Side-chain choices in a minibinder for a UPF0102 protein

How can a binder cover a surface that is oily in some places and charged in others? The site on UPF0102 protein COV24_01690, from Katanobacteria, runs from a nonpolar N-terminus along a helical surface where hydrocarbon side chains mix with lysines and glutamates. A binder must shield the hydrocarbon from water while leaving the charges either solvated or paired.

Target sequence: MLSKIFGDIGENKVTEYCEITKKYKILNKNYKCKNYGEIDIVAKKDDFIIFIEVKSRKNSKYMEIYEVIDKRKKEALLRAAKFYIIKKNLGEYSYRIDLATYDKEKDKIEYFENIIEDHY

The starting design is a 94-residue minibinder that meets the site with two helices: HLTKKEKKKEIKALSKIEDALAPLILSLFAQIISTAEQYDAVDAELKSGKSGNAEELKKQLSILNSIIDALQKAYKSNKKIFQKVLDRKEELRQ

Computed backbone of the complex, before any changes:
Amino acid sequence: MLSKIFGDIGENKVTEYCEITKKYKILNKNYKCKNYGEIDIVAKKDDFIIFIEVKSRKNSKYMEIYEVIDKRKKEALLRAAKFYIIKKNLGEYSYRIDLATYDKEKDKIEYFENIIEDHY
Amino acid sequence: HLTKKEKKKEIKALSKIEDALAPLILSLFAQIISTAEQYDAVDAELKSGKSGNAEELKKQLSILNSIIDALQKAYKSNKKIFQKVLDRKEELRQ
């Protein structure tokens, strides 16, 4: 029943956090960017389009920098974000890429804004 | 064509609605999770074949399913209202 309703509970808990606590407007979930991969959550707040990568894990101690800042992943996220901006004609907005982690054992979300520094 | 004073009054009213809806939506979300976990526990007991009260367990599953459906409907409806409130507030601030 639980998995039937939500599928990925971590992504749904992060989505809820974004909508209700951060008061983001959710534009898309699990958006496929053709050859550029998938964006977990796309949201809007003020003048920003916010691309949110979601990571579920058992132990927050081991959210390694290389899992977040791995060069290939960073480049893929940037390409997917730019694809989305062009596709949706959102060039007037600033954008950023955020990370949300869900710790399954603690049932806790940690949220990190602007994790990719080359957005300038 | 709202005046500046009328816009501020509407934003204040919308903020009151927003503040009431946020905890309600979070509570509904938590209740859906809790009720779905309860459903899965009862379903596992039924499927184990160890219980002598299979008909009672089936009745419990039917009730839990109805509660989940009602909670999901309320959750979706209140989230839709919450988003409309946020959209209207943004519109008024422009």

All structures and outcomes here are computed, so they are plausible forecasts that no experiment has checked. Each design makes one substitution in the binder and is compared with the parent, the best design up to that point.

1. What does F29→I do in the binder's first helix? Prediction: it strongly destabilizes the complex. In the parent, the phenylalanine ring lies against the target's F6, K13 and E16. With isoleucine, the model finds no reliable placement for the binder, so new contacts cannot be described. A shorter, branched side chain probably cannot replace a flat ring that meets both an aromatic neighbour and the hydrocarbon stems of charged residues. F29 stays.

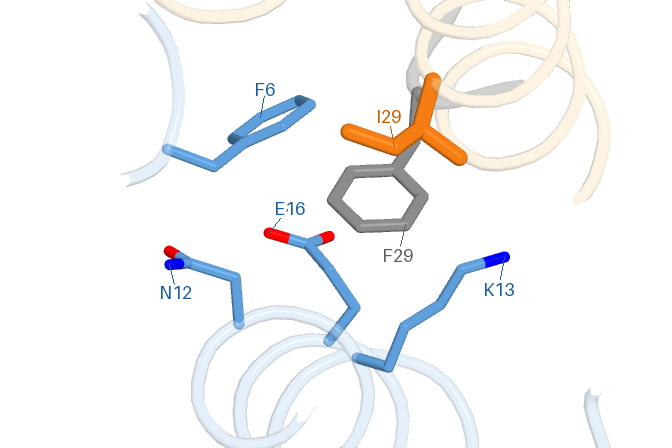
F29→I beside the target's F6, N12, K13 and E16, with the old side chain gray, the new one orange and target residues blue. In every panel, a dashed line is a polar contact in that particular model; the description keeps to bonds found in a majority of the models.

2. How does I33→P, a turn further along, compare? Prediction: the design ranks far worse. Isoleucine touches the target's L2, F6 and I9, whereas proline reaches only L2 and F6. The binder's D40 also loses its packing against target M1 and its hydrogen bond to the L2 backbone. Proline has no backbone NH to donate, so it may distort the helix as well as leaving I9 less covered. I33 is kept.

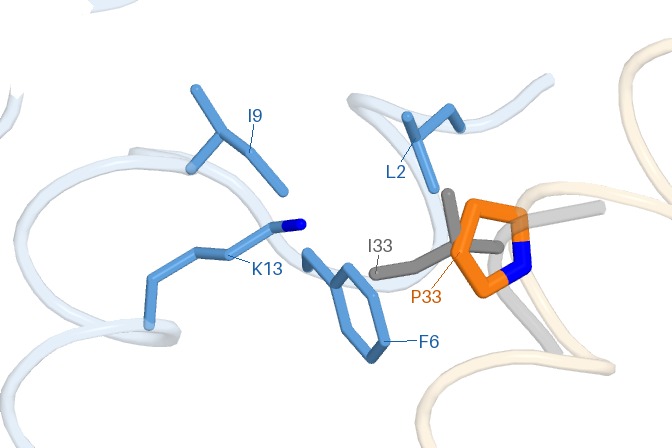
I33→P with the target's L2, F6, I9 and K13.

3. What about a larger ring, F29→W? Prediction: the binder holds the target much more weakly. Tryptophan keeps phenylalanine's contacts with target F6, K13 and E16 and adds N12, but the binder's I33 loses touch with target I9. The indole may be too bulky to sit here without disturbing the neighbouring packing. The substitution is dropped.

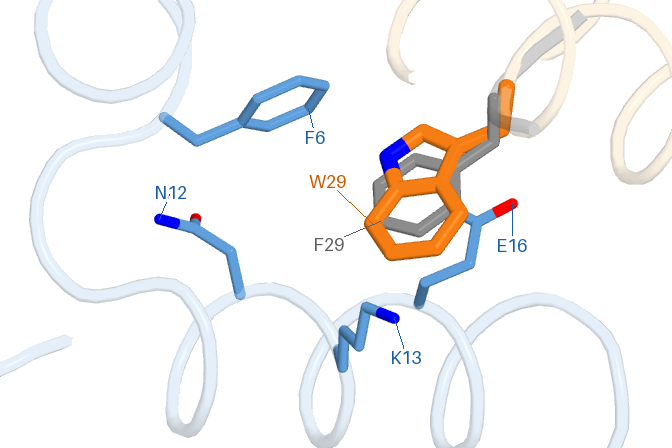
F29→W among the target's F6, N12, K13 and E16.

4. What is the effect of E90→S, near the end of the second helix? Prediction: the ranking is essentially unchanged. Glutamate forms a salt bridge with the target's K44, while serine has no lasting contact. An ion pair at the rim of an interface competes with water, which may be why this one is dispensable. The parent retains E90.

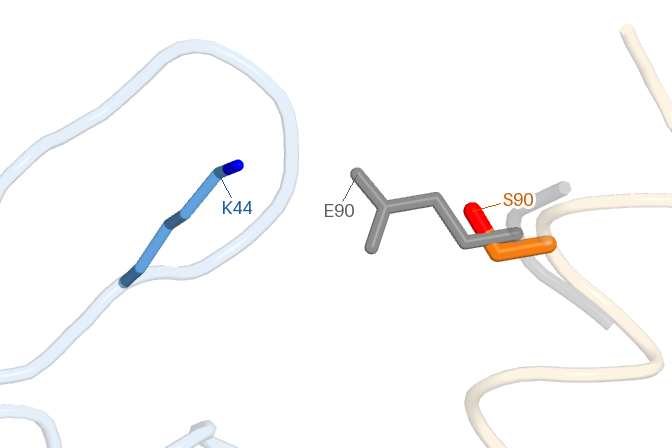
E90→S and the target's K44.

5. How does Q83→R fare in the same helix? Prediction: it stabilizes the complex. Glutamine rests against the target's K25. Arginine keeps that contact and adds a hydrogen bond to the backbone of target Y24, although the binder's D87 gives up its salt bridge with K25. The long side chain and its guanidinium donors seem well suited to reaching a backbone carbonyl in the target's loop. This design becomes the parent.

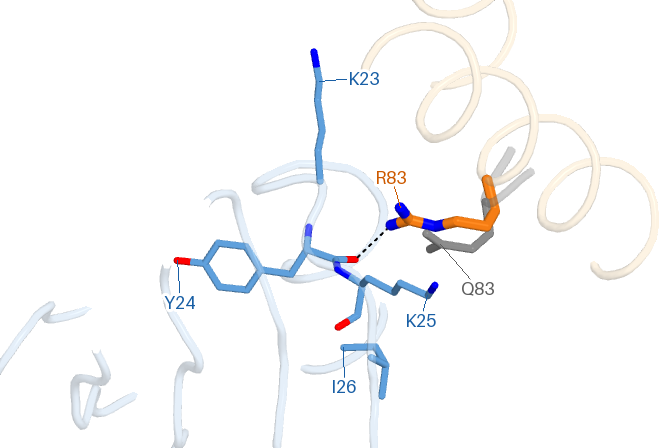
Q83→R beside the target's K23, Y24, K25 and I26.

6. What follows from A36→L, facing the target's N-terminus? Prediction: the design is inferior by the score. Alanine touches the target's M1 and L2, and leucine extends to I5 and F6 as well. Around it, however, binder I32 loses target I5, binder I33 loses L2, and binder I68 loses M1. Leucine appears to crowd a space that its neighbours already fill, gaining contacts at their expense. A36 remains.

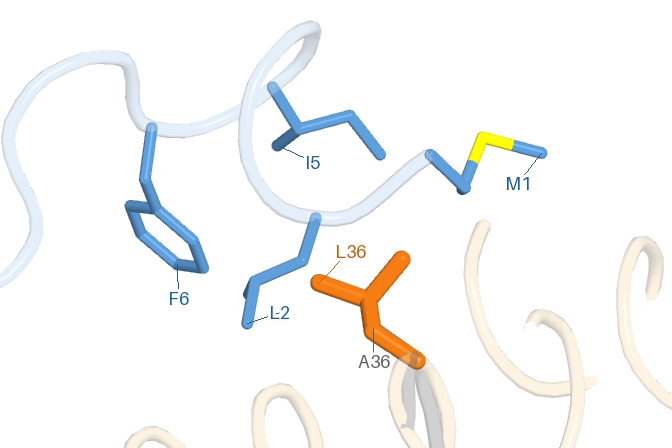
A36→L with the target's M1, L2, I5 and F6.

7. How does a flexible side chain, F29→M, perform? Prediction: the design ranks much worse. Methionine touches the target's F6, K13 and E16, as phenylalanine does, plus N12. Binder I68 gains target I5, and binder R83 swaps its bond to the Y24 backbone for a salt bridge with target E19. Meanwhile, binder I33 loses target F6, and binder D40 loses its bond to the L2 backbone. Taken with isoleucine and tryptophan, this suggests that the site needs phenylalanine's particular size and shape. F29 is retained.

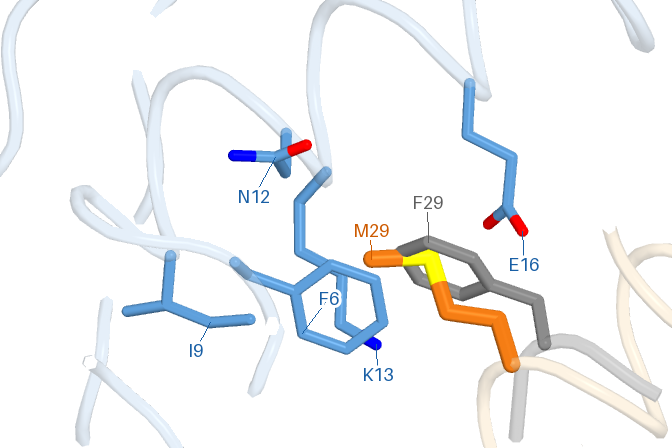
F29→M among the target's F6, I9, N12, K13 and E16.

8. What does K80→A do in the second helix? Prediction: the score is about level with the parent's. Neither lysine nor alanine makes a persistent contact with the target. Both sit comfortably in a helix, and the charge here seems to contribute little to the interface. K80 stays.

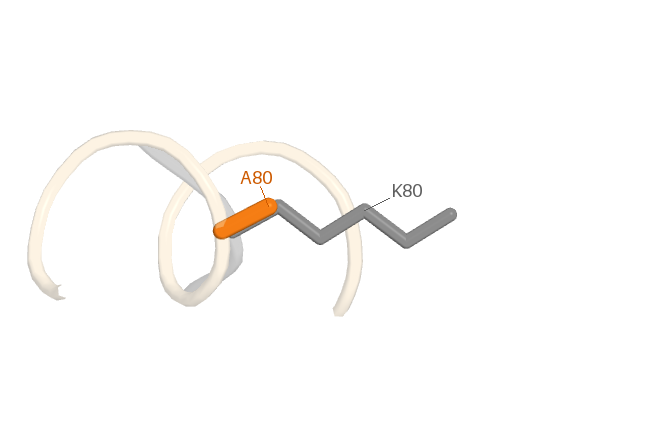
K80→A, with no target residue near enough to be drawn.

9. What comes of adding a hydroxyl with F82→Y? Prediction: the complex is about as stable as before. Tyrosine preserves the ring's contact with target I20 and adds a hydrogen bond to the backbone of target E19. Salt bridges appear from binder K79, R83 and D87 to target E16, E19 and K25, respectively. In exchange, R83 leaves target Y24 and K25, and binder L26 leaves E16. The gains and losses may simply cancel, and the parent keeps F82.

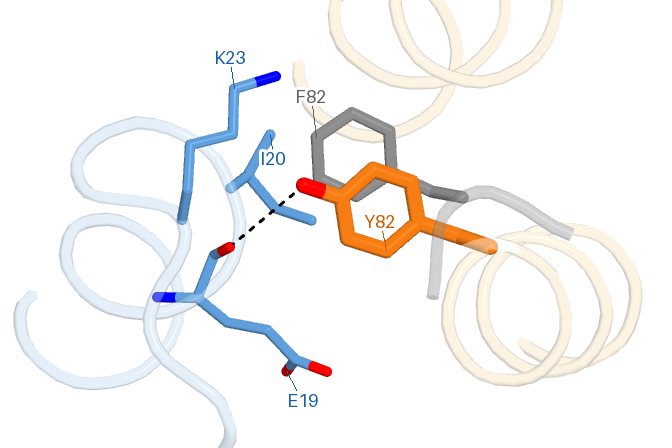
F82→Y beside the target's E19, I20 and K23.

10. How does Y75→H, in the second helix, compare? Prediction: the design is superior by the score. In the current parent, tyrosine only grazes the target's E16, whereas histidine forms a hydrogen bond with it. The binder's K79 also gains a salt bridge to E16, while binder L26 loses contact with it. The compact imidazole probably places a donor well for this carboxylate and leaves room for the lysine. This design is the new parent, carrying both R83 and H75.

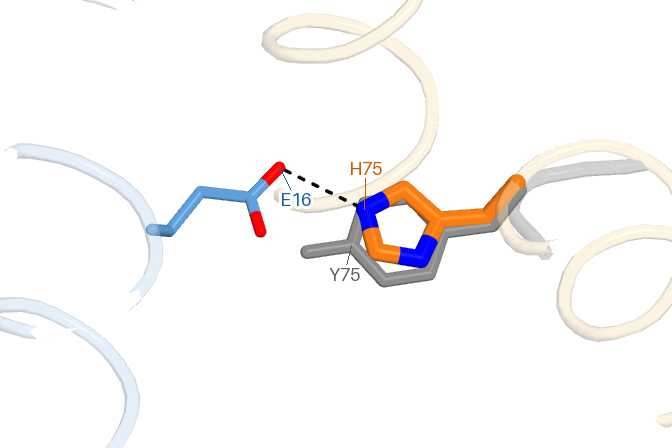
Y75→H and the target's E16.

11. What happens with I25→A in the first helix? Prediction: the design binds about as tightly as the parent. Alanine still touches the target's I20, as isoleucine does. Binder R83 gains a hydrogen bond to the backbone of target K23, and binder E18 no longer packs against that lysine. The extra bulk may be unnecessary because binder L26 and F82 also cover I20. I25 is left in place.

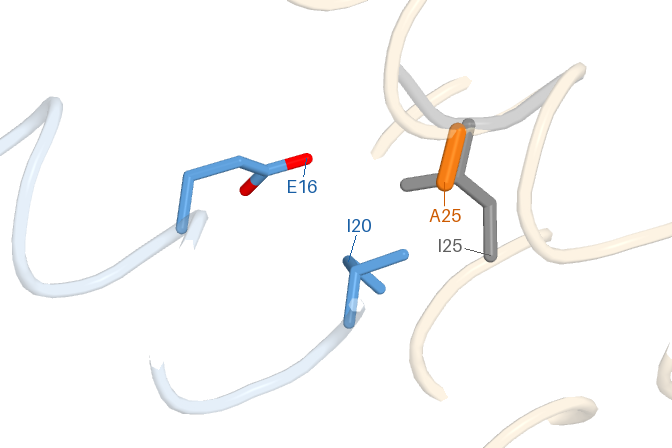
I25→A with the target's E16 and I20.

12. What is the result of lengthening an acid with D40→E? Prediction: the ranking hardly moves. Both side chains hydrogen-bond to the backbone of target M1 and L2 and lie against M1. Glutamate also packs against L2, while binder Q72 loses target I5. A carboxylate suits the free backbone NH groups at the start of a helix, and either length seems able to reach them. D40 is kept.

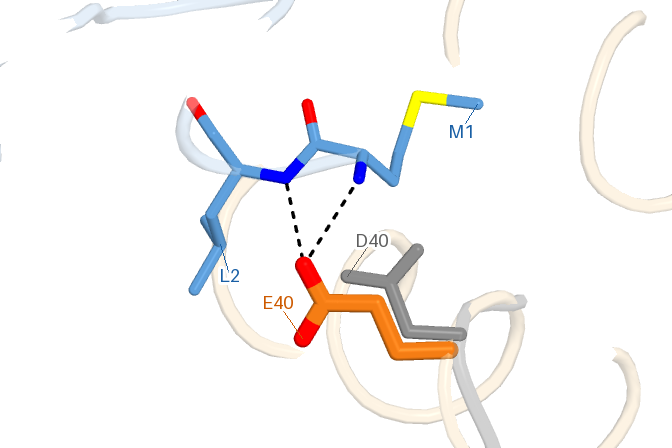
D40→E at the target's M1 and L2.

13. How does L86→D fare opposite the target's lysines? Prediction: it neither stabilizes nor destabilizes the complex appreciably. Leucine lies along target K23, whereas aspartate only brushes K25. New salt bridges join binder D19 to target K23, binder R83 to target E19, and binder D87 to target K25, while R83 loses its contacts with Y24 and K25. This charged edge appears to allow alternative pairings of similar value. L86 remains.

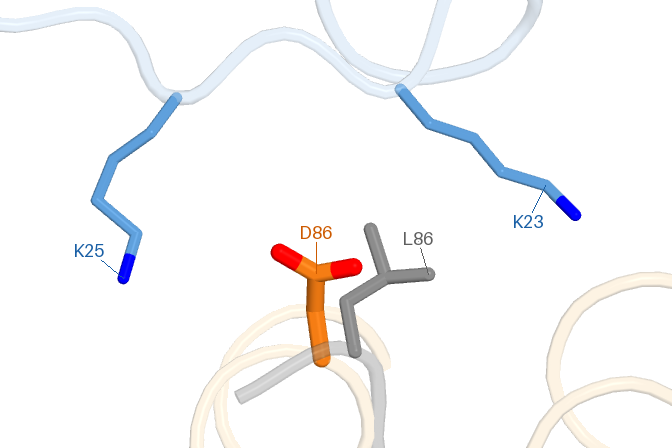
L86→D near the target's K23 and K25.

14. What does F82→K do? Prediction: the design is far inferior by the score. Phenylalanine covers the target's I20, and with lysine the model cannot settle on a trustworthy arrangement of the complex. Since tyrosine is tolerated here, the likely problem is exchanging a broad ring for a flexible, charged chain beside a nonpolar residue. F82 stays.

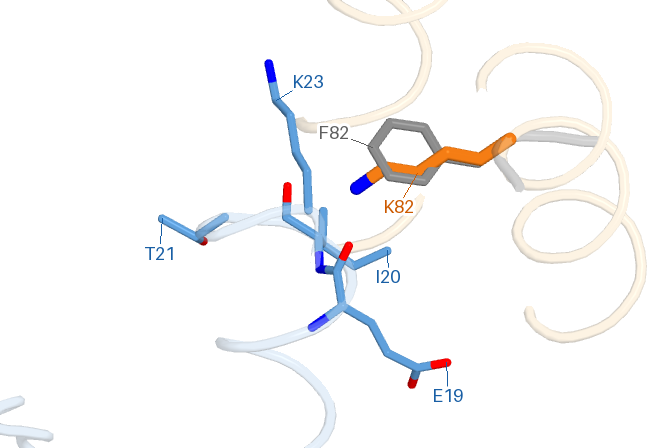
F82→K, overlaid on the parent's pose, with the target's E19, I20, T21 and K23.

15. What is the effect of A20→G in the first helix? Prediction: the design ranks alongside the parent. Neither residue has a sustained contact with the target. Glycine generally weakens helices, but any such cost is not apparent in this comparison. The parent keeps A20.

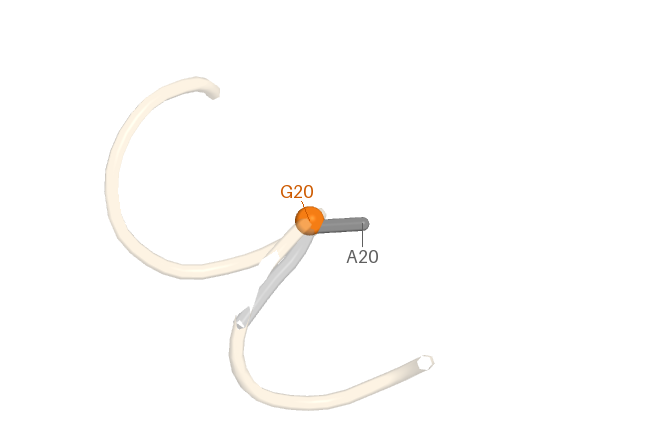
A20→G, with no target residue close enough to show.

16. How does the more polar I32→T compare? Prediction: binding strength is little changed. Isoleucine touches the target's I5 and F6, while threonine touches only F6. Threonine keeps the branched shape and a methyl group, which may be enough at this position. I32 is retained.

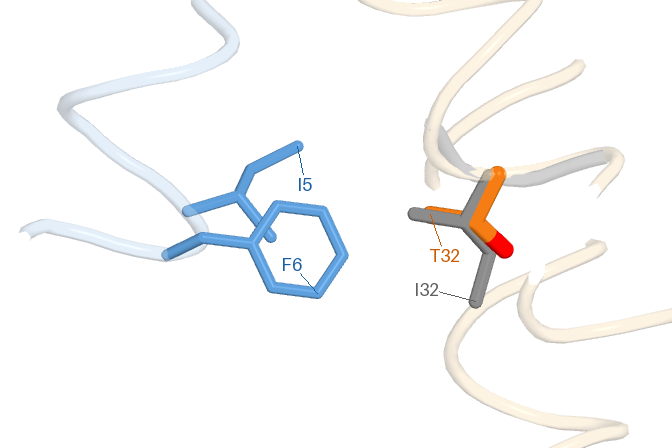
I32→T beside the target's I5 and F6.

17. What happens when Y39→V removes a ring from the first helix? Prediction: the score stays about the same. Valine, like tyrosine, touches the target's M1, and binder I68 picks up a contact with target I5. The flexible terminal methionine does not seem to require an aromatic partner. Y39 stays.

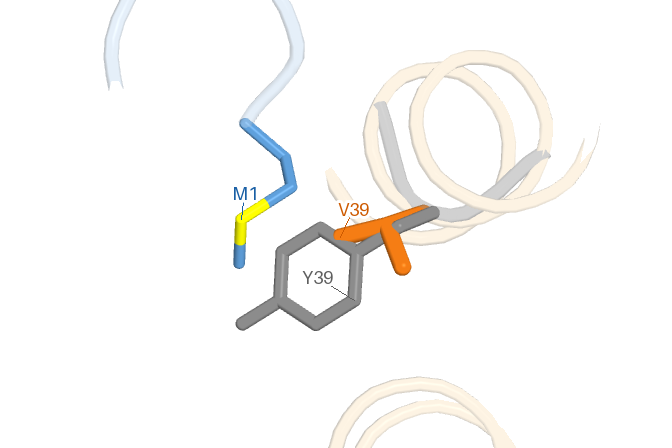
Y39→V and the target's M1.

18. What about enlarging that ring with Y39→W? Prediction: the design ranks neither better nor worse to any real degree. Tryptophan rests against target M1 just as tyrosine does. With valine also tolerated, this position probably has room for side chains of quite different sizes. The substitution is not carried forward.

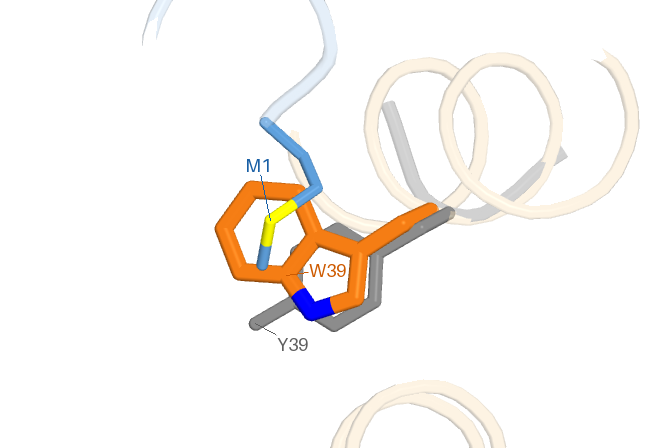
Y39→W and the target's M1.

The best design overall is design 10, which combines Q83→R and Y75→H. It ranks far better than the starting design, and its interface is modelled with confidence.

Final sequence: HLTKKEKKKEIKALSKIEDALAPLILSLFAQIISTAEQYDAVDAELKSGKSGNAEELKKQLSILNSIIDALQKAHKSNKKIFRKVLDRKEELRQ

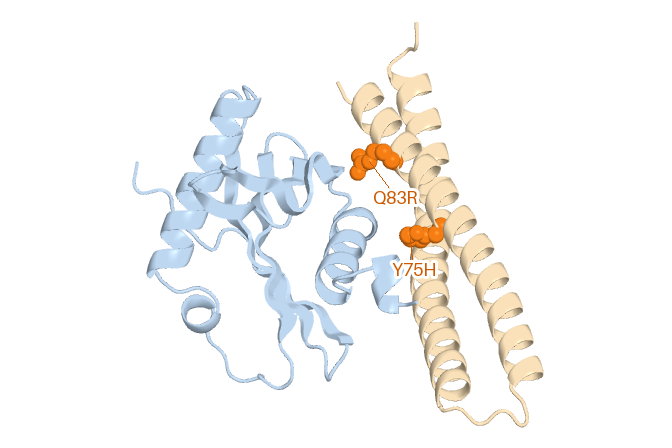
The whole final complex, with the target pale blue, the binder pale orange and the side chains that differ from the start as orange spheres.

What does this target want from a binder? The predictions favor a closely fitted nonpolar core. That means phenylalanine at binder position 29 against target F6, K13 and E16, isoleucine at 33 over target L2, F6 and I9, and a small residue such as alanine at 36. Further along, they favor an aromatic ring at 82, either phenylalanine or tyrosine, over target I20.

Around this core, the predictions favor well-placed hydrogen-bond donors. Histidine at binder position 75 engages target E16, with binder K79 pairing alongside, and arginine at 83 reaches the target's Y24 backbone. Either acid serves at binder position 40, facing the N-terminal backbone. Binder positions 20, 25, 32, 39, 80, 86 and 90 tolerate the substitutions tried without gaining from them.

The changes to avoid, by these predictions, are isoleucine, tryptophan or methionine at 29, proline at 33, leucine's bulk at 36 and lysine at 82. A side chain that touches more of the target is not necessarily an improvement, especially when its neighbours lose their own contacts.